# Substitutions in a nanobody against an addiction module antidote protein

The target was an addiction module antidote protein from Nostocales, possibly a single domain of it: MKNTSMMGRSAFFLEALRNVVEARFGMTHFAEKTGLNRQNLYRALSSEGNPELRTISLVLHNLGYRLSIQPIRAVSSN

The starting binder was a nanobody (VHH) of 122 residues: QVQLVESGGGSVQAGGSLRLSCAASGSTFSIYSMGWYRQAPGKQRELVAAISSRDRTIYADFVKGRFTISRDNAKNTVYLQMNSLKPEDTAVYYCKAEALSAGPYLVILEYWGQGTQVTVSS

Backbone model:
């Protein structure tokens, strides 16, 4: 799955996204406000999760973000 | 900003052990995932082990149970215990810190140490 260039670099992106949700709202509150199934949300935002792109997009939109895609650069950073 | 300083590298005979440390300074360590990568001359940098902010771990297949990653959030430090070392493990080992920053943009922040040399002789 390739949503943005930054998603291809993180082994723990889903868990990091959970950390953002927890910091802003808490998972229970976020699930309630958004209508997302709480159990599925916990599973989706785990290091072992494999959510569909639409699920990630929904989570991001409820955090106030939209996906943006940038071209890949030829030169590696570091 | 986050600064990462690796230590514990050195030379060891095959079959020996080393413990690498990576001390972090700056931002809150507890929200970072941490990783160890290695790069031998002429090869691409490759993941060795990573540990999430919630203590989930991943290991590269070549580790085969020989290495253990751990973290101590009170000391802002991640460790790599390396046992049963082989000459193939000779490389520069790099510490990486990674977090998702939720500002005007949602971005992955990555920080790298300068590396520590591990040399395993036959």
């Amino acid at each position: 799955m390739k949503n943005t260039s930054m998603m291809g670099r993180s082994a723990f992106f889903l868990e990091a996204l959970r950390n953002v949700v927890e910091a802003r709202f808490g998972m229970t509150h976020f699930a309630e406000k958004t209508g997302l199934n709480r159990q599925n949300l916990y599973r989706a935002l785990s290091s072992e999760g494999n959510p569909e792109l639409r699920t990630i997009s929904l989570v991001l939109h409820n955090l106030g973000y939209r996906l943006s895609i940038q071209p890949i650069r030829a030169v590696s950073s570091n | 900003q986050v600064q990462l300083v690796e230590s514990g590298g050195g030379s060891v005979q095959a079959g020996g052990s080393l413990r690498l440390s990576c001390a972090a300074s700056g931002s809150t360590f507890s929200i970072y995932s941490m990783g160890w990568y290695r790069q031998a001359p002429g090869k691409q940098r490759e993941l060795v082990a990573a540990i999430s902010s919630r203590d989930r771990t991943i290991y590269a297949d070549f580790v085969k149970g020989r290495f253990t990653i751990s973290r101590d959030n009170a000391k802002n430090t991640v460790y790599l215990q390396m046992n049963s070392l082989k000459p193939e493990d000779t490389a520069v080992y790099y510490c990486k810190a990674e977090a998702l920053s939720a500002g005007p943009y949602l971005v992955i922040l990555e920080y790298w140490g300068q590396g520590t040399q591990v040399t395993v002789s036959s």

The site centred on a helical stretch of the target that offered nonpolar F12, F13, A16, L17 and V20 alongside polar E15, R18 and N19. In the starting design, the binder's CDR1 and CDR2 gathered around target F12, and CDR2 also hydrogen-bonded to E15 and N19. From CDR3, L100 lay against the nonpolar face, while other residues reached target M6, V20 and Y65.

Residues are numbered sequentially along each chain, not by an antibody scheme. All structures and binding effects came from computation rather than experiment. Each mutant was made from the current lead, the best design up to that point, and compared with it.

## I108->T

I108->T scored above the starting design and became the current lead. In CDR3, isoleucine had packed against target M6, whereas the smaller threonine only grazed M7. The binder shifted: its S33 now met M6, and framework residue Y37 packed against target T4 and hydrogen-bonded to its backbone, although binder A102 left V20. Removing bulk may have let the target's N-terminal segment settle against the nanobody.

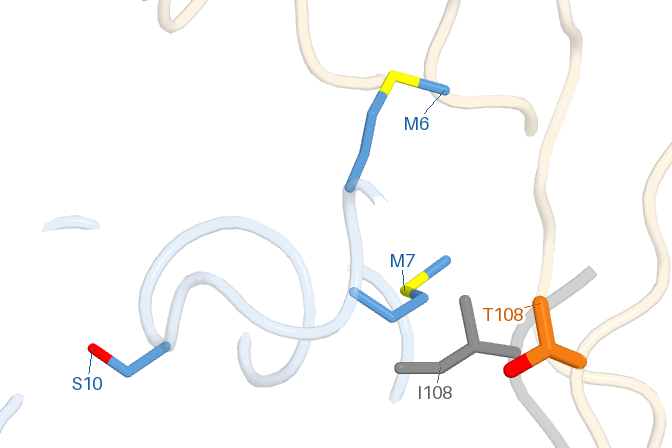
I108->T near target M6, M7 and S10, with the old side chain in gray, the new one in orange and target residues in blue. Dashes in these pictures mark polar contacts in a single prediction; the discussion ignores those that don't recur across predictions.

## G35->R

The G35->R mutant scored below the current lead. This CDR1 glycine had lain just within reach of target M6. Arginine hydrogen-bonded to the backbone of target G8, and binder L47 met M7, but the pose moved and the contacts of binder S33 with M6 and Y37 with T4 disappeared. The long side chain probably took up room that the N-terminal segment needed.

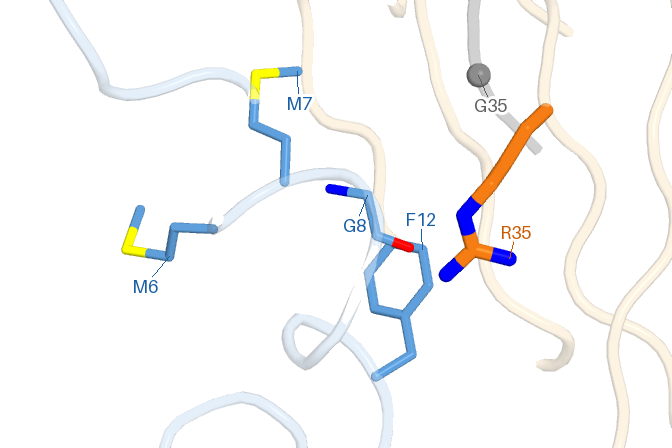
G35->R beside target M6, M7, G8 and F12.

## I31->V/S53->G/E98->L/L106->S

Together, I31->V/S53->G/E98->L/L106->S scored far below the current lead, and no reliable complex was predicted. In the lead, I31 had skimmed target N19, S53 had hydrogen-bonded to it, and L106 had rested on Y65. Binder E98 had hydrogen-bonded to target S5 and the backbone of M6 and M7, which a leucine side chain cannot do. With all these changed at once, no single substitution could be blamed.

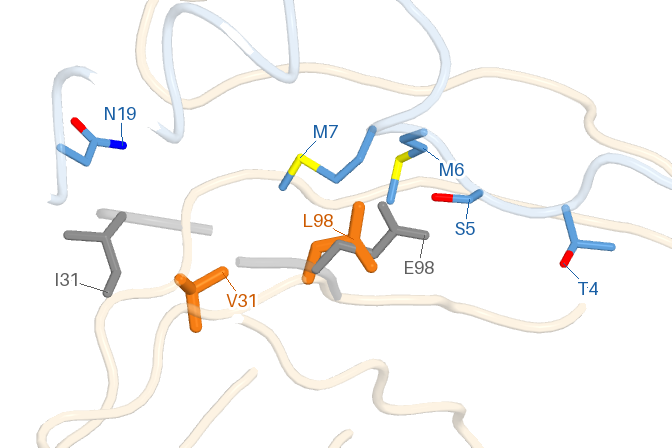
E98->L and I31->V laid onto the earlier design's pose, with target T4, S5, M6, M7 and N19.

## L100->V

With L100->V, the design scored below the current lead. The CDR3 leucine had packed against target F13, A16 and L17; valine kept F13 and A16 but exchanged L17 for V20. In the shifted pose, binder S53 and R54 gained hydrogen bonds to target E15, while S33 lost M6 and Y37 lost T4. Valine is also hydrophobic, so its shorter, branched shape was the likely difficulty.

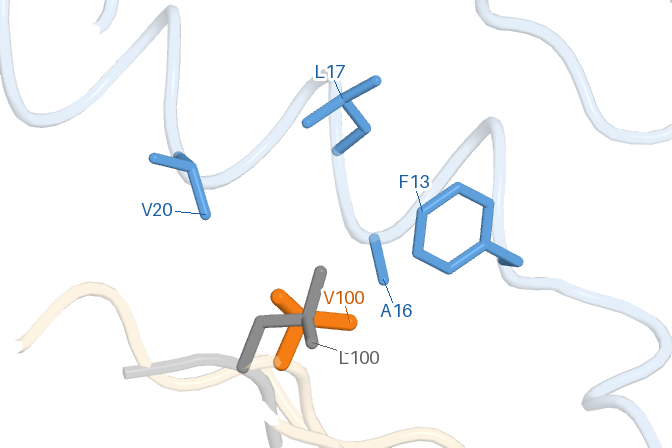
L100->V against target F13, A16, L17 and V20.

## E98->D

E98->D scored far below the current lead. Aspartate kept the charge but made no lasting target contact, giving up glutamate's packing and hydrogen bonds along target S5, M6 and M7. The binder moved, and its S33 and Y37 lost M6 and T4, although its L47 reached T4 and S53 bonded to E15. Shorter by one methylene, the side chain apparently could not reach the backbone, and may have left a charge poorly paired.

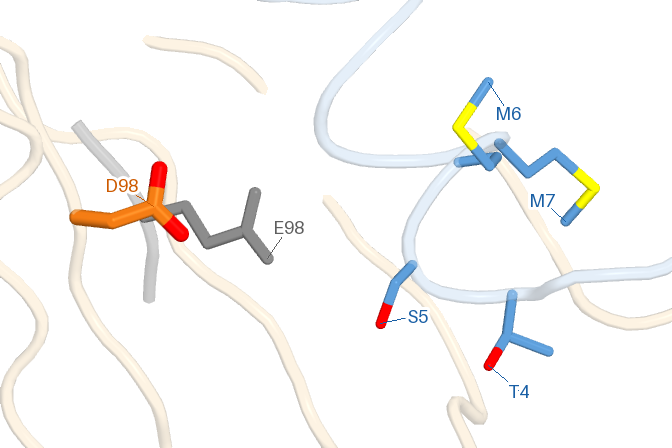
E98->D near target T4, S5, M6 and M7.

## R54->P

The R54->P mutant scored far below the current lead and yielded no dependable pose. This CDR2 arginine had packed against target E15 and R18 and hydrogen-bonded to N19, despite sharing R18's positive charge. Proline removes that reach, lacks a backbone NH and restricts the backbone's shape, so it may have distorted the loop as well.

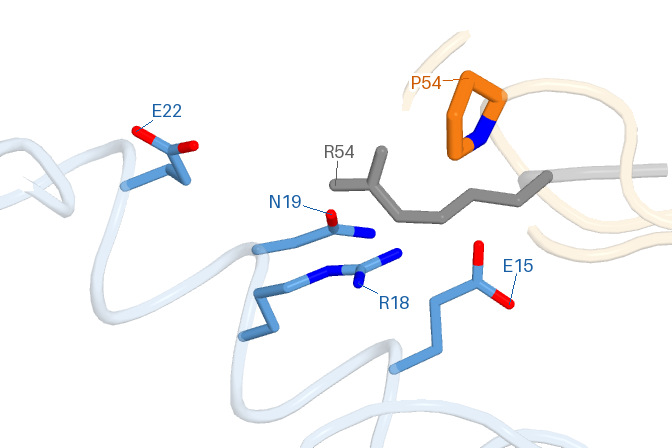
R54->P with target E15, R18, N19 and E22.

## I51->W/R54->Q/L100->F/Y105->N

The combination I51->W/R54->Q/L100->F/Y105->N scored far below the current lead, with no trustworthy placement on the target. Binder I51 and Y105 had only brushed target F12 and Y65, respectively, whereas R54 and L100 had sat firmly against the helix. The larger aromatic rings could have crowded the nanobody's fold or the interface, but their effects could not be separated from the other changes.

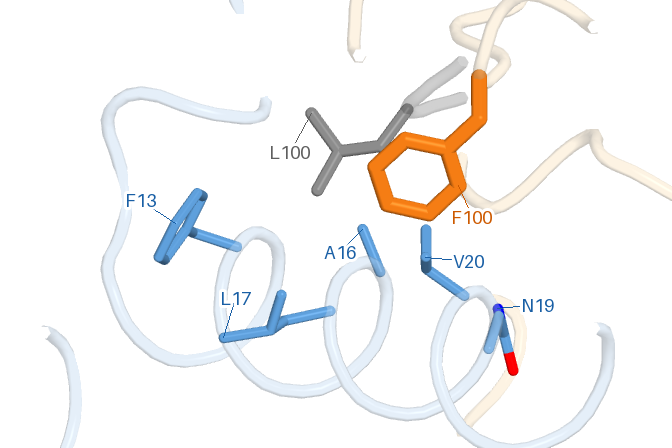
L100->F laid onto the earlier design's pose, with target F13, A16, L17, N19 and V20.

## K96->R

Though conservative, K96->R scored below the current lead. At the base of CDR3, lysine had hydrogen-bonded to the backbone of target T4 and packed against M6. Arginine instead lay against target R9, bringing like charges together. The pose shifted, binder Y37 moved from T4 to S5, and S33 lost M6. Both repulsion and the broader guanidinium group may have contributed.

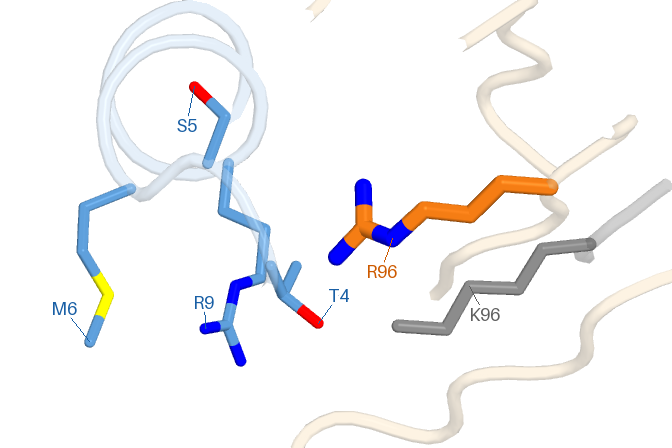
K96->R among target T4, S5, M6 and R9.

## S33->A/D55->G/I58->E/Y105->E

S33->A/D55->G/I58->E/Y105->E scored above the current lead and replaced it, so all four substitutions were carried forward. In CDR2, I58 had packed against target R9 and F12; glutamate kept the F12 contact and formed a salt bridge with R9. Like the serine before it, A33 packed against target M6 and F12. Position 55 remained without steady contact, and position 105 still only grazed Y65.

Binder R54 gained a backbone hydrogen bond to target E15, while binder R56 lost its bond to S47, and K96 and E98 lost packing on M6 and M7, respectively. The salt bridge was a plausible source of the gain, but it was never tested alone.

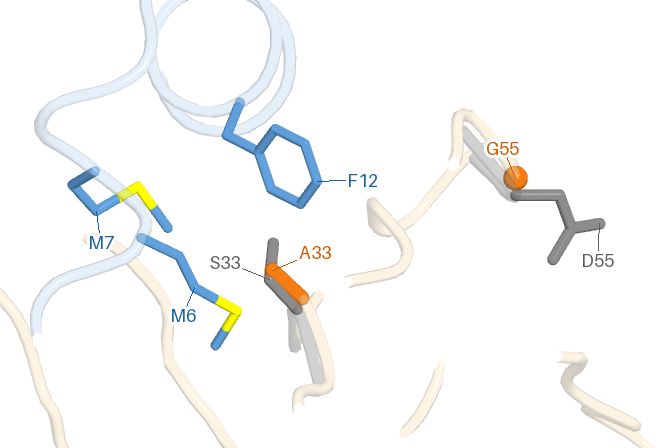
S33->A and D55->G, with target M6, M7 and F12.

## T108->M

The T108->M mutant scored below the current lead. Methionine packed against target M7, which threonine had hardly reached, and the backbone hydrogen bond to target Y65 passed from binder G103 to L106. Threonine had now outscored both isoleucine and methionine, suggesting that a small polar residue suited this position better than extra hydrophobic contact.

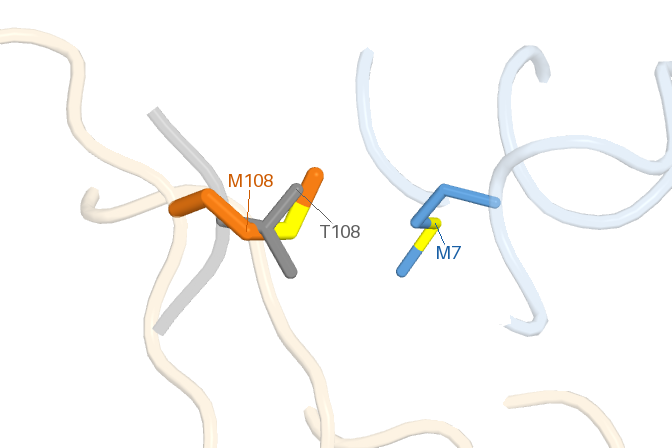
T108->M beside target M7.

## T28->S/R54->S/E98->A/E110->D

As a set, T28->S/R54->S/E98->A/E110->D scored below the current lead. S54 hydrogen-bonded to target E15 but lacked arginine's contacts with R18 and N19. A98 merely skimmed M6 and M7, without glutamate's hydrogen bonds. Position 28 stayed clear of the target, and D110 lost a faint contact with S5.

Binder A33 left M6, while binder E46 formed a salt bridge with target K2, S53 bonded to E15 and K96 regained M6. The losses at 54 and 98 were the likeliest causes, though neither was isolated. The drop was milder than with proline at 54 or aspartate at 98, hinting that those residues did more harm than simply removing contacts.

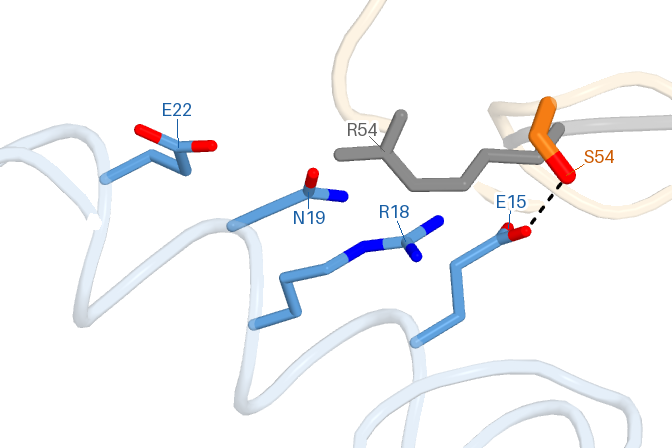
R54->S with target E15, R18, N19 and E22.

## G103->P

G103->P scored below the current lead. The backbone of this CDR3 glycine had hydrogen-bonded to target Y65, whereas proline made no steady contact. Binder L106 took over the bond to Y65 and E98 regained M7, but L100 lost L17. The rigid ring probably reshaped the loop and loosened its fit against the helix.

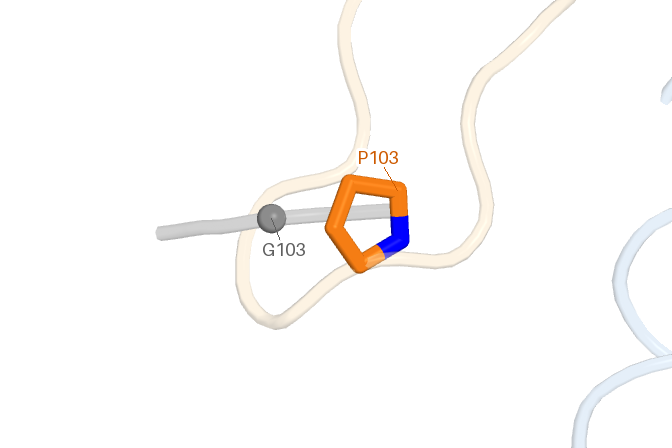
G103->P with the old binder laid onto the new pose, where no target residue is close enough to be drawn.

## R56->H

The R56->H mutant scored above the current lead and was carried forward. Arginine in CDR2 had packed against target A11 and S47. Histidine kept both contacts and added F12, with no other contacts changing. Its compact aromatic ring probably fitted beside the phenylalanine better than a long, flexible, charged side chain.

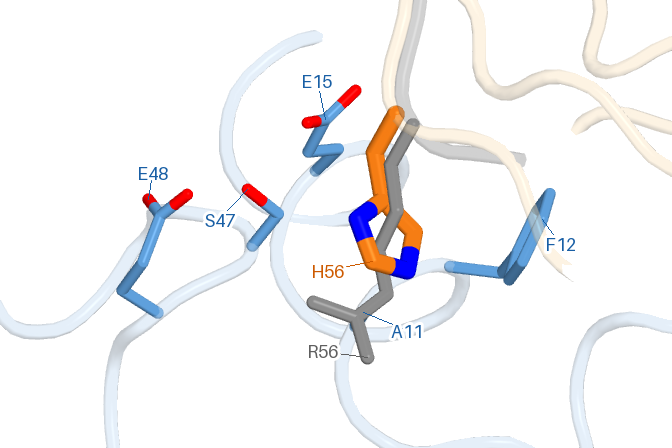
R56->H among target A11, F12, E15, S47 and E48.

## A33->F

With A33->F, the design scored far below the current lead. Alanine in CDR1 had packed against target M6 and F12, and phenylalanine added M7, E15 and A16. Binder L100 gained V20, but I31 lost its backbone hydrogen bond to N19 and H56 lost A11. Serine and alanine had both been accommodated here, so the ring probably overfilled a tight space.

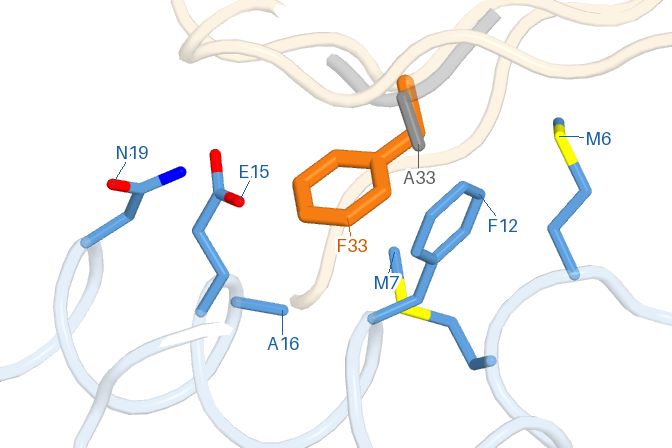
A33->F against target M6, M7, F12, E15, A16 and N19.

## E110->S

E110->S scored about level with the current lead, which was retained. This CDR3 glutamate had only brushed target N3 and S5, and serine made no lasting contact. Neither the charge nor those faint contacts seemed to contribute much.

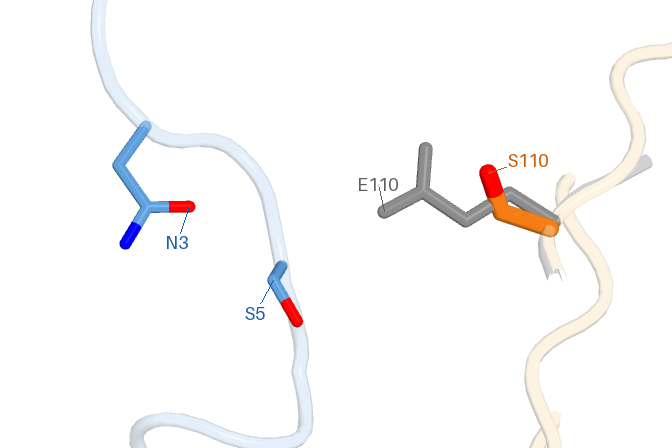
E110->S near target N3 and S5.

## E110->L

The E110->L mutant scored below the current lead. Leucine, like serine, made no steady target contact. Elsewhere, binder L106 gained packing on target V20 and a backbone hydrogen bond to Y65, while binder I31, L100 and A102 lost their contacts with N19, L17 and Y65, respectively. Nothing at position 110 itself explained the drop, which may have reflected an indirect change in CDR3.

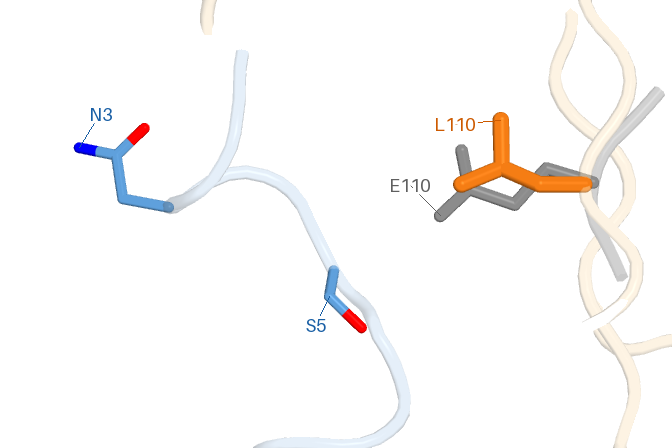
E110->L near target N3 and S5.

## The final design

The best design carried S33->A/D55->G/R56->H/I58->E/Y105->E/I108->T. It scored far above the starting nanobody, and its interface was predicted with confidence.

Its sequence was: QVQLVESGGGSVQAGGSLRLSCAASGSTFSIYAMGWYRQAPGKQRELVAAISSRGHTEYADFVKGRFTISRDNAKNTVYLQMNSLKPEDTAVYYCKAEALSAGPELVTLEYWGQGTQVTVSS

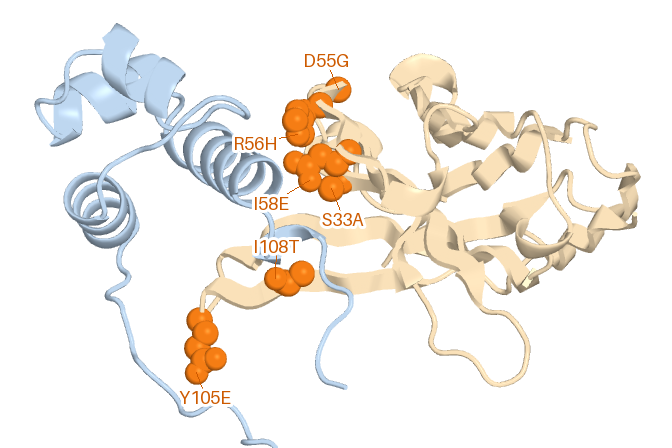
The final complex, with the target in pale blue, the binder in pale orange and side chains that differ from the start as orange spheres.

## What this target wants from a binder

The predictions favored a close fit around target F12, supplied by binder A33, A50, S52, H56 and E58. Position 33 suited a small side chain and 56 a compact ring, while an acid at 58 complemented target R9, though its separate contribution was unknown. Along the helix, the preferred design had leucine at 100 against target F13, A16 and L17, and polar S52, S53 and R54 facing E15 and N19. A flexible glycine at 103, with A102 and L106, engaged target Y65.

The target's N-terminal segment, from T4 to M7, called for precisely placed hydrogen-bonding groups: tyrosine at binder position 37, lysine at 96 and full-length glutamate at 98. It also appeared to need room, which G35 and T108 left.

The predictions disfavored bulk at binder positions 33, 35 and 108, shortening at 98 and 100, proline at 54 and 103, arginine at 96 near target R9, and leucine at 110. Added contacts improved predicted binding only when the rest of the interface could accommodate them.